User: How does this minibinder sit on its target, thymidylate synthase from Chloroflexota?

Target: MHLHLNQPAVISEIVDGEAIVVNLESGAYYSMRASAGVIWAALLHGKDAQAIATLLGEVYAVPVEAVAHEVDIFIEQLLAEQLVVPAANPPEAMPPLSIDLPPDETFTPPLLEKYTDMADLLLLDPIHEVDAETGWPQPAPKRH

Starting binder: SEKEKRKKLKRMIRVLFKKKKEIEKRFPGSEKQKIFNRVFFNALVDMLRIAQSGLSAEEIVRRLDKLEVLFVKEYERIVSQ

In silico complex, binder last:
Amino acid sequence: MHLHLNQPAVISEIVDGEAIVVNLESGAYYSMRASAGVIWAALLHGKDAQAIATLLGEVYAVPVEAVAHEVDIFIEQLLAEQLVVPAANPPEAMPPLSIDLPPDETFTPPLLEKYTDMADLLLLDPIHEVDAETGWPQPAPKRH
Amino acid sequence: SEKEKRKKLKRMIRVLFKKKKEIEKRFPGSEKQKIFNRVFFNALVDMLRIAQSGLSAEEIVRRLDKLEVLFVKEYERIVSQ
């Protein structure tokens, strides 16, 4: 099964192994670090669950069997949060995947850190996307 | 440069979440927290959209600098109310 970022509702950026993800339709936002960040980056590079488990086994020096179930569970969470959607084809290839983990990092189960403190307000106030220059619904000086 | 862009994004993520934690600690369950959570979310969305804009790394850094200034000003305004 191939998974794609649920665009345009979901936007994501990865910096130094941490993924920050926003679902603009639900108003939830997420942080993914450590193994969660690795899984997310690998998904965006077109790896499926088996390839991700293989990657984790290599990165953390553990048997694939020790991590495969955790990968499946985490992917189910991503699907349930509508951060990814099934697709017939893999996404287009990306530049080589870079894994930013501390040396001797041990494997821990992936954690999807979810924040919902804006969810109800988002449903009442549409997301402003009108002008990247100003940054908020109430821009500072006119003239713009 | 790409290196400066990545450094700026990392810094902004830290600033945004640090101020969010400060408000949660200082004004839990308050109107200030509610107002700030909206400011925080809008800044987070804008940061991500700027990062994904397709603009040059240099232009992205300039826009992120401007966003940070506005965000910190809003934080200070809310705290001082």
């Amino acid at each position: 099964m191939h998974l794609h970022l649920n665009q345009p509702a979901v936007i994501s950026e990865i910096v130094d192994g941490e993924a920050i993800v926003v679902n603009l339709e639900s108003g939830a936002y997420y942080s993914m670090r450590a193994s969660a960040g690795v899984i997310w980056a690998a998904l965006l590079h077109g790896k499926d669950a088996q390839a991700i488990a293989t990657l984790l086994g290599e990165v953390y020096a553990v048997p694939v069997e020790a991590v495969a179930h955790e990968v499946d569970i985490f992917i189910e969470q991503l699907l349930a949060e509508q951060l990814v959607v099934p697709a017939a084809n893999p996404p287009e290839a990306m530049p080589p995947l870079s894994i930013d983990l501390p040396p001797d990092e041990t494997f821990t189960p992936p954690l999807l850190e979810k924040y919902t403190d804006m969810a109800d307000l988002l449903l009442l106030d549409p997301i402003h996307e009108v002008d990247a220059e100003t940054g908020w619904p109430q821009p500072a000086p006119k003239r713009h | 440069s790409e290196k400066e862009k990545r450094k700026k994004l990392k810094r902004m993520i830290r600033v945004l979440f640090k101020k969010k934690k400060e408000i949660e600690k200082r004004f839990p369950g308050s109107e200030k927290q509610k107002i700030f959570n909206r400011v925080f979310f809008n800044a987070l969305v804008d940061m991500l959209r700027i990062a994904q804009s397709g603009l040059s790394a240099e232009e992205i850094v300039r826009r992120l600098d401007k966003l940070e200034v506005l965000f910190v000003k809003e934080y200070e305004r809310i705290v001082s109310q």

Model: The structures and outcomes described here are all computed, not measured. The binder's first two helices lie across target strands bearing Val15, Ile20, Val22 and Tyr29, with the second also reaching Met118 and Leu122. Its second and third helices meet Trp136 in a target loop. Salt bridges link binder Lys10, Lys20 and Arg38 to target Asp16, Asp117 and Asp125, respectively.

User: What happens if the binder takes Lys10Pro, Lys20Arg and Phe41Ala?

Model: Besides the two lysines' salt bridges, this touches Phe41, which packs against target Val22, Tyr29, Met118 and Leu122. The mutant is expected to be a far weaker binder, with no reliable placement. Proline may disrupt the first helix and alanine may leave a cavity, but their effects cannot be separated.

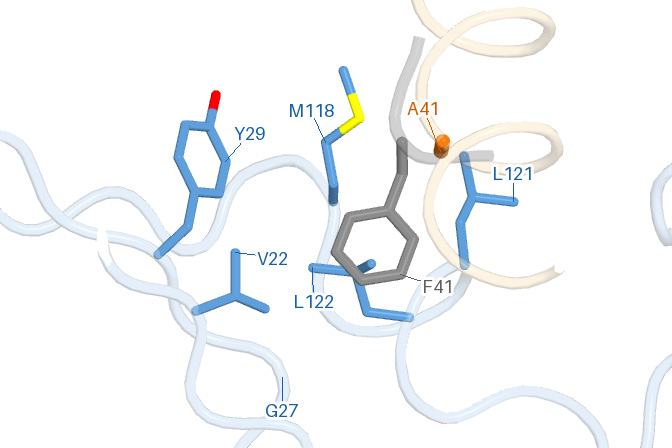
Binder Phe41Ala near target Val22, Tyr29, Met118 and Leu122, with the old side chain gray, the new one orange and target residues blue. Only one of the repeated predictions is pictured each time, with dashes for its possible hydrogen bonds; the text follows the consensus of the predictions, so the two can differ.

User: What about Phe17Trp, Phe41Tyr and Leu55Glu?

Model: Phe17 rests on target Tyr29 and Tyr115, Phe41 fills that hydrophobic patch, and loop residue Leu55 has no lasting contact. This mutant is expected to be a stronger binder and becomes the parent sequence. Trp17 keeps the same partners, Tyr41 adds target Gly27 and Ile127, and binder Lys20 gains a hydrogen bond to Tyr29. The larger aromatics plausibly fill the interface better, though no mutation earns the credit alone.

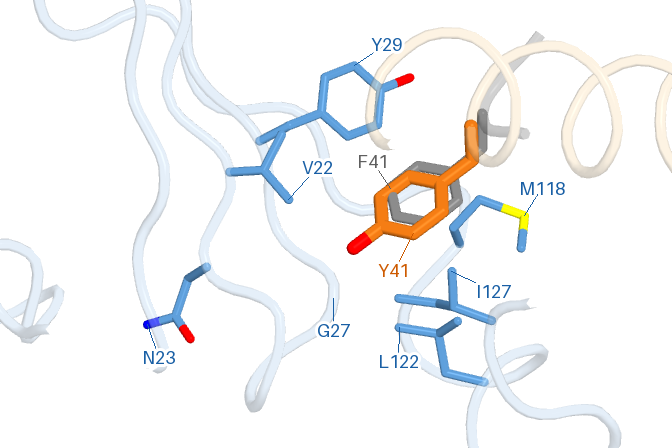
Binder Phe41Tyr with target Val22, Gly27, Tyr29, Met118, Leu122 and Ile127.

User: Arg6 only grazes target Val15. What does Arg6Leu do?

Model: It is expected to give a weaker binder. Leu6 finds no steady partner, although binder Trp17 picks up target Ile20 and Asn42 picks up Trp136. The contacts do not explain the decline.

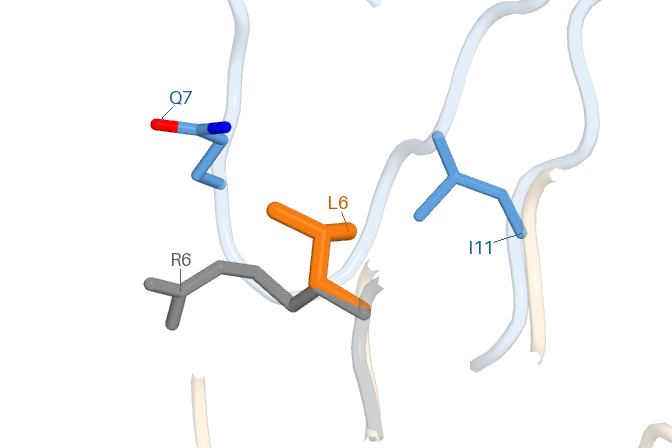
Binder Arg6Leu near target Gln7 and Ile11, with the old binder laid onto the new pose.

User: And Leu9Thr, Gln52Thr and Phe71Leu together?

Model: Leu9 packs on target Glu13 and Val15, Gln52 hydrogen-bonds to Glu13 and the Ser12 backbone, and Phe71 touches Trp136. A far weaker binder is expected, and no dependable pose emerges. All three replacements are smaller, so several anchors may loosen at once.

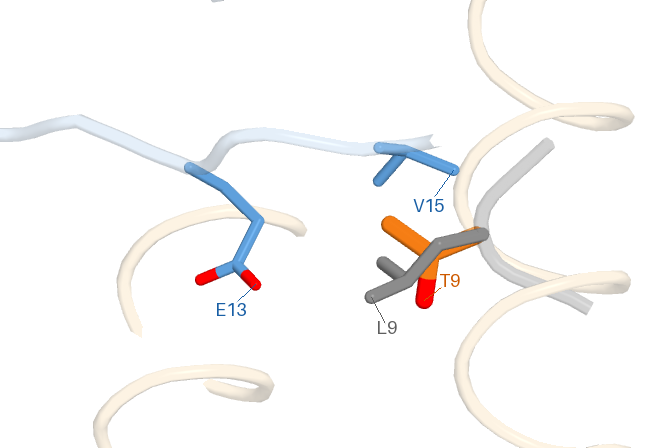
Binder Leu9Thr near target Glu13 and Val15, with the mutant laid onto the earlier pose.

User: How about Leu9Val, Asn37Ala and Glu74Leu?

Model: Leu9 again starts on target Glu13 and Val15, while Asn37 touches Asp117 and Glu74 touches Trp136. The mutant is expected to be a much weaker binder. It docks differently, with Val9 against Trp136 and neither Ala37 nor Leu74 steadily engaged. The original contacts may help set the binder's orientation.

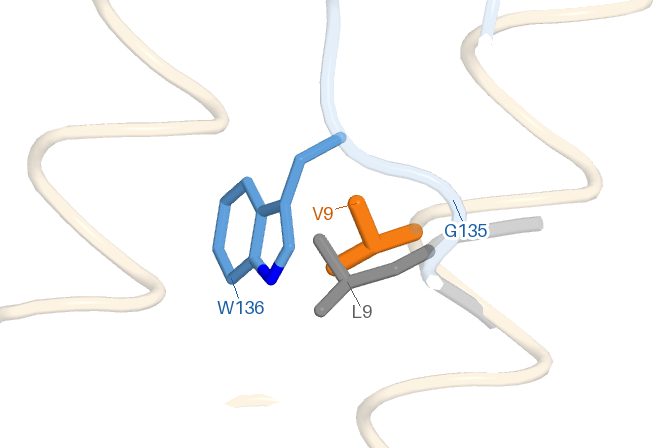
Binder Leu9Val near target Gly135 and Trp136, with the old binder laid onto the new pose.

User: What does Tyr41Gln do on its own?

Model: Tyr41 lies among target Val22, Gly27, Tyr29, Met118, Leu122 and Ile127. With glutamine, the design is expected to be a far weaker binder, and it lacks a convincing pose. A small polar amide probably cannot replace a broad ring on this largely nonpolar surface.

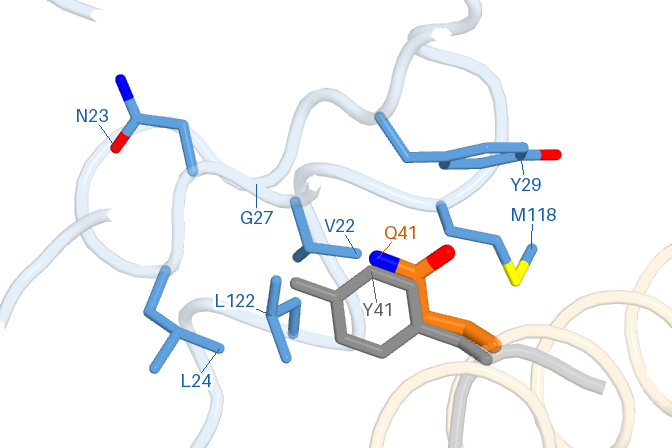
Binder Tyr41Gln with target Val22, Gly27, Tyr29, Met118 and Leu122.

User: Arg38 packs on target Met118 and pairs with Asp125. What about Arg38Met?

Model: A stronger binder is expected, and this becomes the parent sequence. Met38 gives up the salt bridge but packs on target Met118, Leu121 and Pro139, neighbors that likely suit a flexible, nonpolar chain. Binder Trp17 also gains contact with target Ile20 and a hydrogen bond to Glu18.

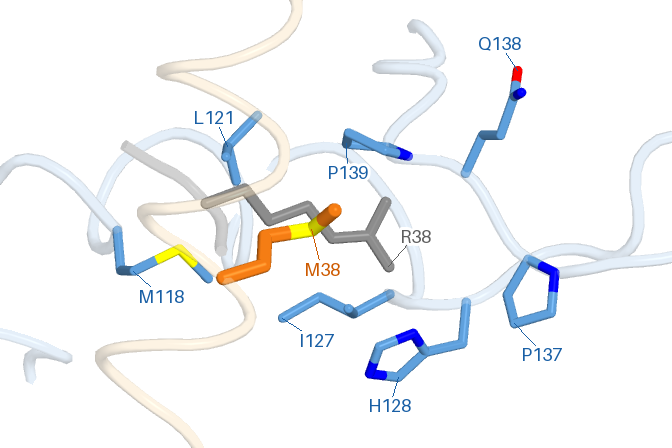
Binder Arg38Met with target Met118, Leu121 and Pro139.

User: And Lys10Arg?

Model: Lys10 touches target Val15 and forms a salt bridge with Asp16. The mutant is expected to be about as strong a binder, and the parent sequence stays. Arg10 drops Val15 but keeps the bridge, suggesting that either positive side chain serves.

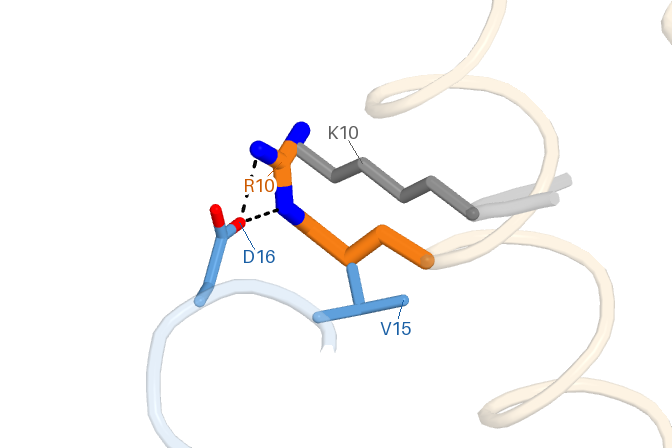
Binder Lys10Arg with target Val15 and Asp16.

User: What comes of Ile13Leu?

Model: Binder Ile13 sits on target Val15 and Ile20. The mutant is expected to be a stronger binder and is carried forward. Leu13 keeps both partners and adds Glu18, while binder Leu9 loses target Glu13. Leucine branches farther from the backbone and favors helices, either of which may help.

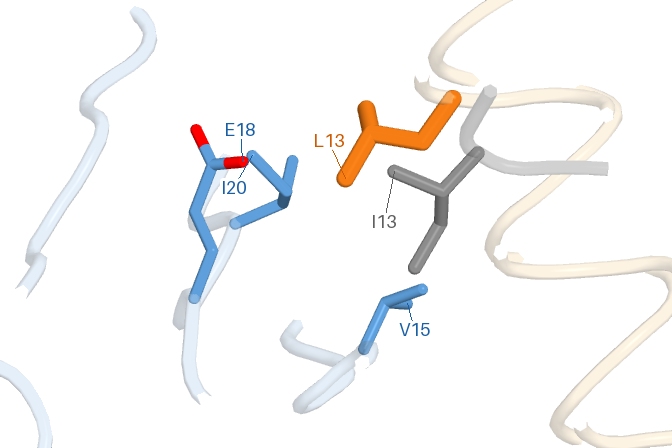
Binder Ile13Leu with target Val15, Glu18 and Ile20.

User: Suppose we combine Met38Tyr, Leu67Trp and Leu70Phe?

Model: In this parent sequence, Met38 touches target Met118, both leucines touch Trp136, and Leu70 also meets Gly135. The combination is expected to be a weaker binder. Tyr38 adds target Leu121 and the stretch from Pro137 to Pro139, and both other rings touch Trp136, but binder Val39 and Glu74 lose it. The added bulk may disturb packing around that loop.

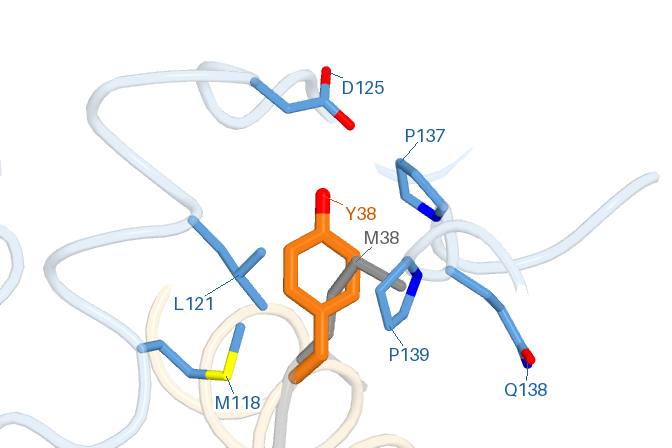
Binder Met38Tyr with target Met118, Leu121, Pro137, Gln138 and Pro139.

User: How does Tyr41Arg fare?

Model: Tyr41 is packed against target Val22, Tyr29, Met118, Leu122 and Ile127. Arginine is expected to make a far weaker binder. It trades that patch for a salt bridge with target Asp117, the pose shifts, and binder Leu9 and Lys10 lose target Val15 and Asp16. The new charge pair apparently cannot repay the lost packing.

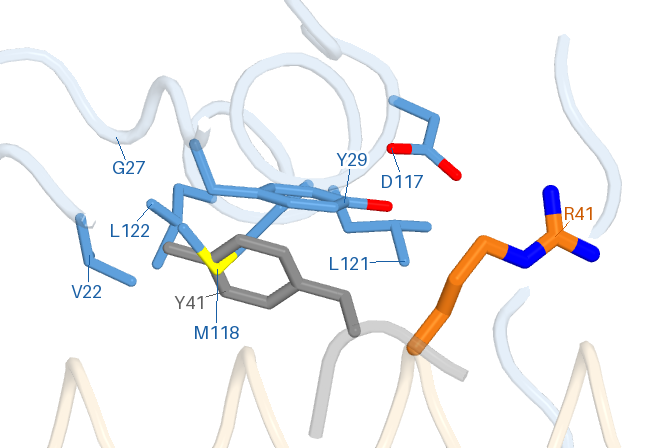
Binder Tyr41Arg with target Val22, Tyr29, Asp117, Met118 and Leu122.

User: And Tyr41Lys, starting from those same contacts?

Model: This too is expected to be a much weaker binder. Lys41 touches target Met118, Leu121 and Leu122 but leaves Val22 and Tyr29, and the binder shifts. A slender, charged chain seems a poor substitute for the ring.

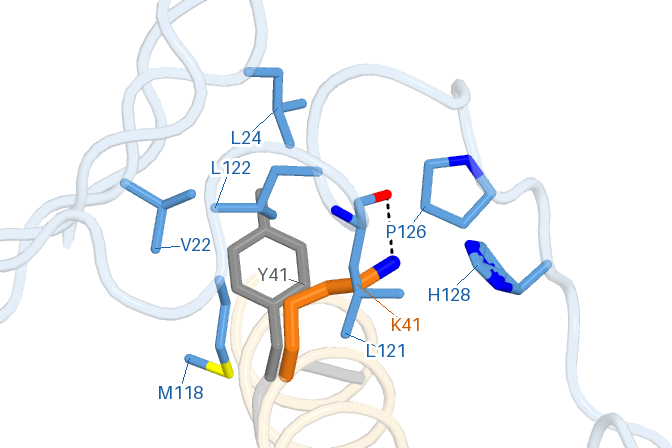
Binder Tyr41Lys with target Val22, Met118, Leu121 and Leu122.

User: What about Lys3Ala, Lys5Met and Tyr41Phe?

Model: Neither lysine steadily touches the target, while Tyr41 occupies its usual patch. The mutant is expected to be a far weaker binder. In a shifted pose, Phe41 meets target Asp117, Met118 and Leu121, and binder Lys20 loses its hydrogen bond to Tyr29. The missing hydroxyl may matter, but phenylalanine occupies the patch in the starting design, and the lysine mutations could contribute.

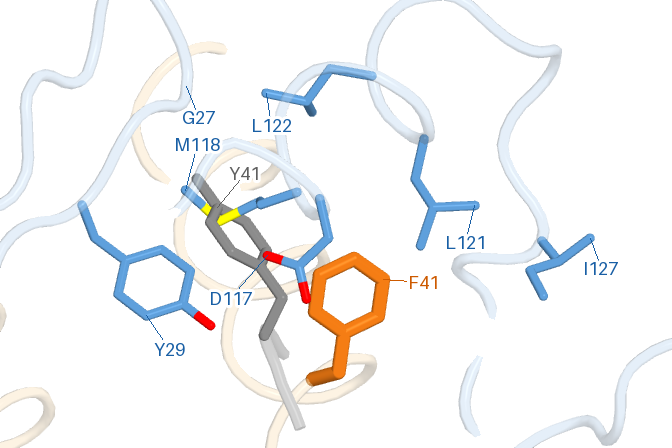
Binder Tyr41Phe with target Tyr29, Asp117, Met118, Leu121 and Leu122.

User: And Leu13Ile, Asn37Ala and Leu70Asp?

Model: Leu13 contacts target Val15, Glu18 and Ile20, Asn37 contacts Asp117 and Met118, and Leu70 contacts Gly135 and Trp136. The mutant is expected to be a comparable binder, so the parent sequence stands. Ile13 loses Glu18, Ala37 loses Met118, and Asp70 disengages. New contacts from binder Trp17 to target Tyr29 and from Lys34 to Leu121 may compensate.

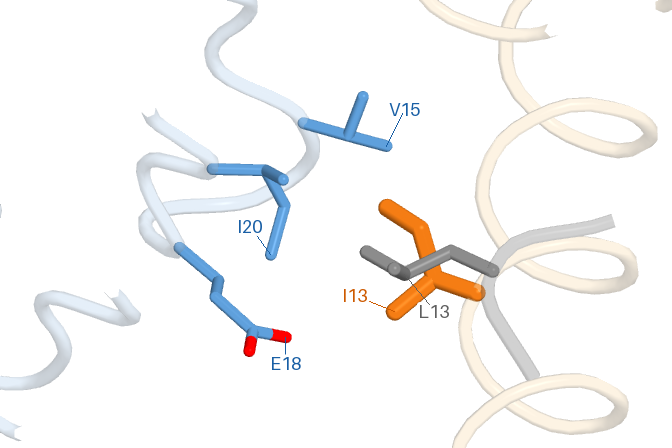
Binder Leu13Ile with target Val15, Glu18 and Ile20.

User: Ala51 lies against target Glu13. What does Ala51Arg do?

Model: A much weaker binder is expected. Arg51 does form a salt bridge with Glu13, but elsewhere binder Leu48 loses target Val22, Lys20 loses Tyr115, and Trp17 loses its hydrogen bond to Glu18. The long side chain may keep the helices from seating closely.

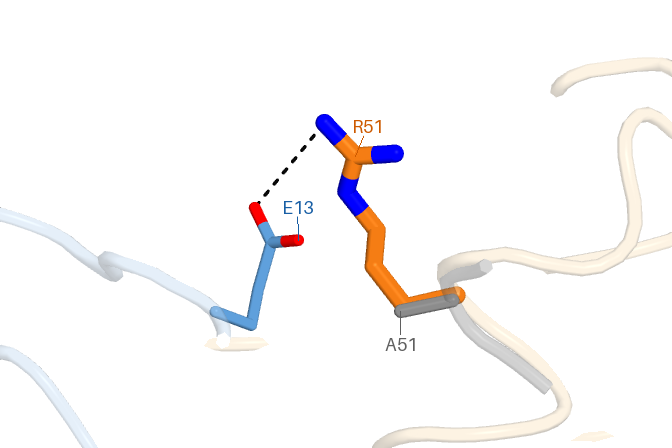
Binder Ala51Arg with target Glu13.

User: How about Leu9Phe, Trp17Gln and Ala43Val?

Model: Leu9 touches target Val15 and Ala43 touches Trp136, while Trp17 packs on Ile20 and Tyr115 and hydrogen-bonds to Glu18. Together they are expected to yield a far weaker binder. Phe9 and Val43 stay in contact, but Gln17 merely brushes Glu18, and binder Lys20 loses target Tyr29 and Tyr115. Losing the large ring is a plausible cause, though it is not isolated.

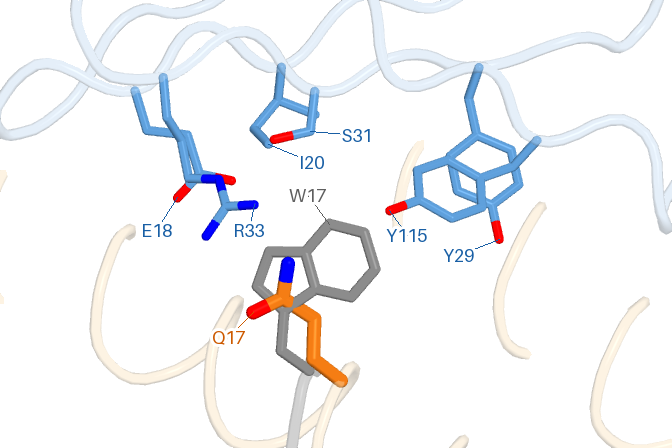
Binder Trp17Gln with target Glu18, Ile20, Tyr29 and Tyr115.

User: And Met38Arg, Asp46Glu and Leu70Phe?

Model: Met38 rests on target Met118, Asp46 hydrogen-bonds to Trp136, and Leu70 packs on Gly135 and Trp136. The mutant is expected to be neither a stronger nor a weaker binder, leaving the parent sequence in place. Arg38 regains the salt bridge to target Asp125, while Glu46 and Phe70 make no steady contact. These changes may offset each other, although methionine is favored when position 38 alone varies.

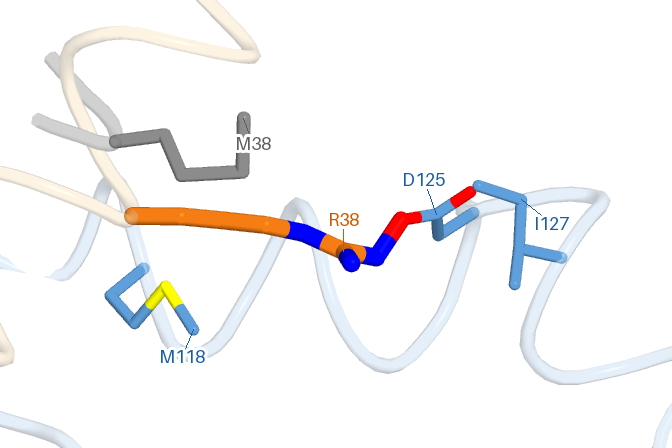
Binder Met38Arg with target Met118, Asp125 and Ile127.

User: Which design comes out best overall?

Model: The one carrying Ile13Leu, Phe17Trp, Arg38Met, Phe41Tyr and Leu55Glu. It is expected to be a far stronger binder than the starting design, and its interface is predicted with confidence.

Final binder: SEKEKRKKLKRMLRVLWKKKKEIEKRFPGSEKQKIFNMVFYNALVDMLRIAQSGESAEEIVRRLDKLEVLFVKEYERIVSQ

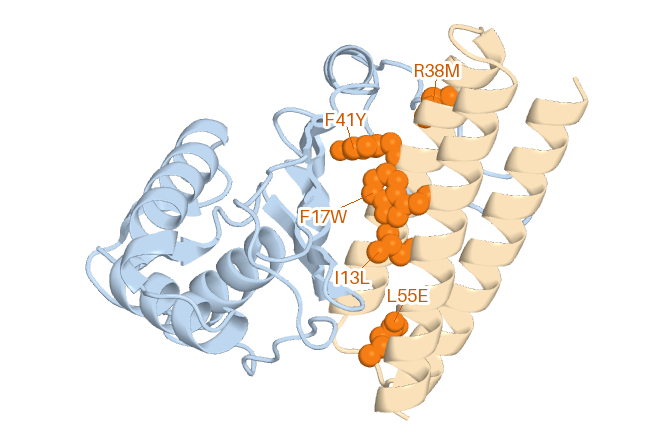
The whole final complex, with the target pale blue, the binder pale orange and side chains that differ from the start as orange spheres.

User: So what does this target want from a binder?

Model: The predictions favor an aromatic ring at binder position 41, with tyrosine the best supported, packed among target Val22, Tyr29, Met118 and Leu122. They also favor leucine at 13 over target Val15 and Ile20, methionine at 38 beside Met118 and, less certainly, tryptophan at 17 against Glu18, Ile20 and Tyr115.

Binder Leu44 and Leu48 cover the target's strands, and the second and third helices cradle Trp136, though Leu70 appears replaceable. Binder Leu9 and Gln52 seem worth keeping, but the evidence comes only from combined mutations. At the edges, the predictions favor keeping Arg6, a small residue at 51, and lysine or arginine at 10 facing target Asp16.

They disfavor glutamine or a positive charge at 41, several bulky additions at once near the Trp136 loop, and salt bridges gained at the expense of hydrophobic packing.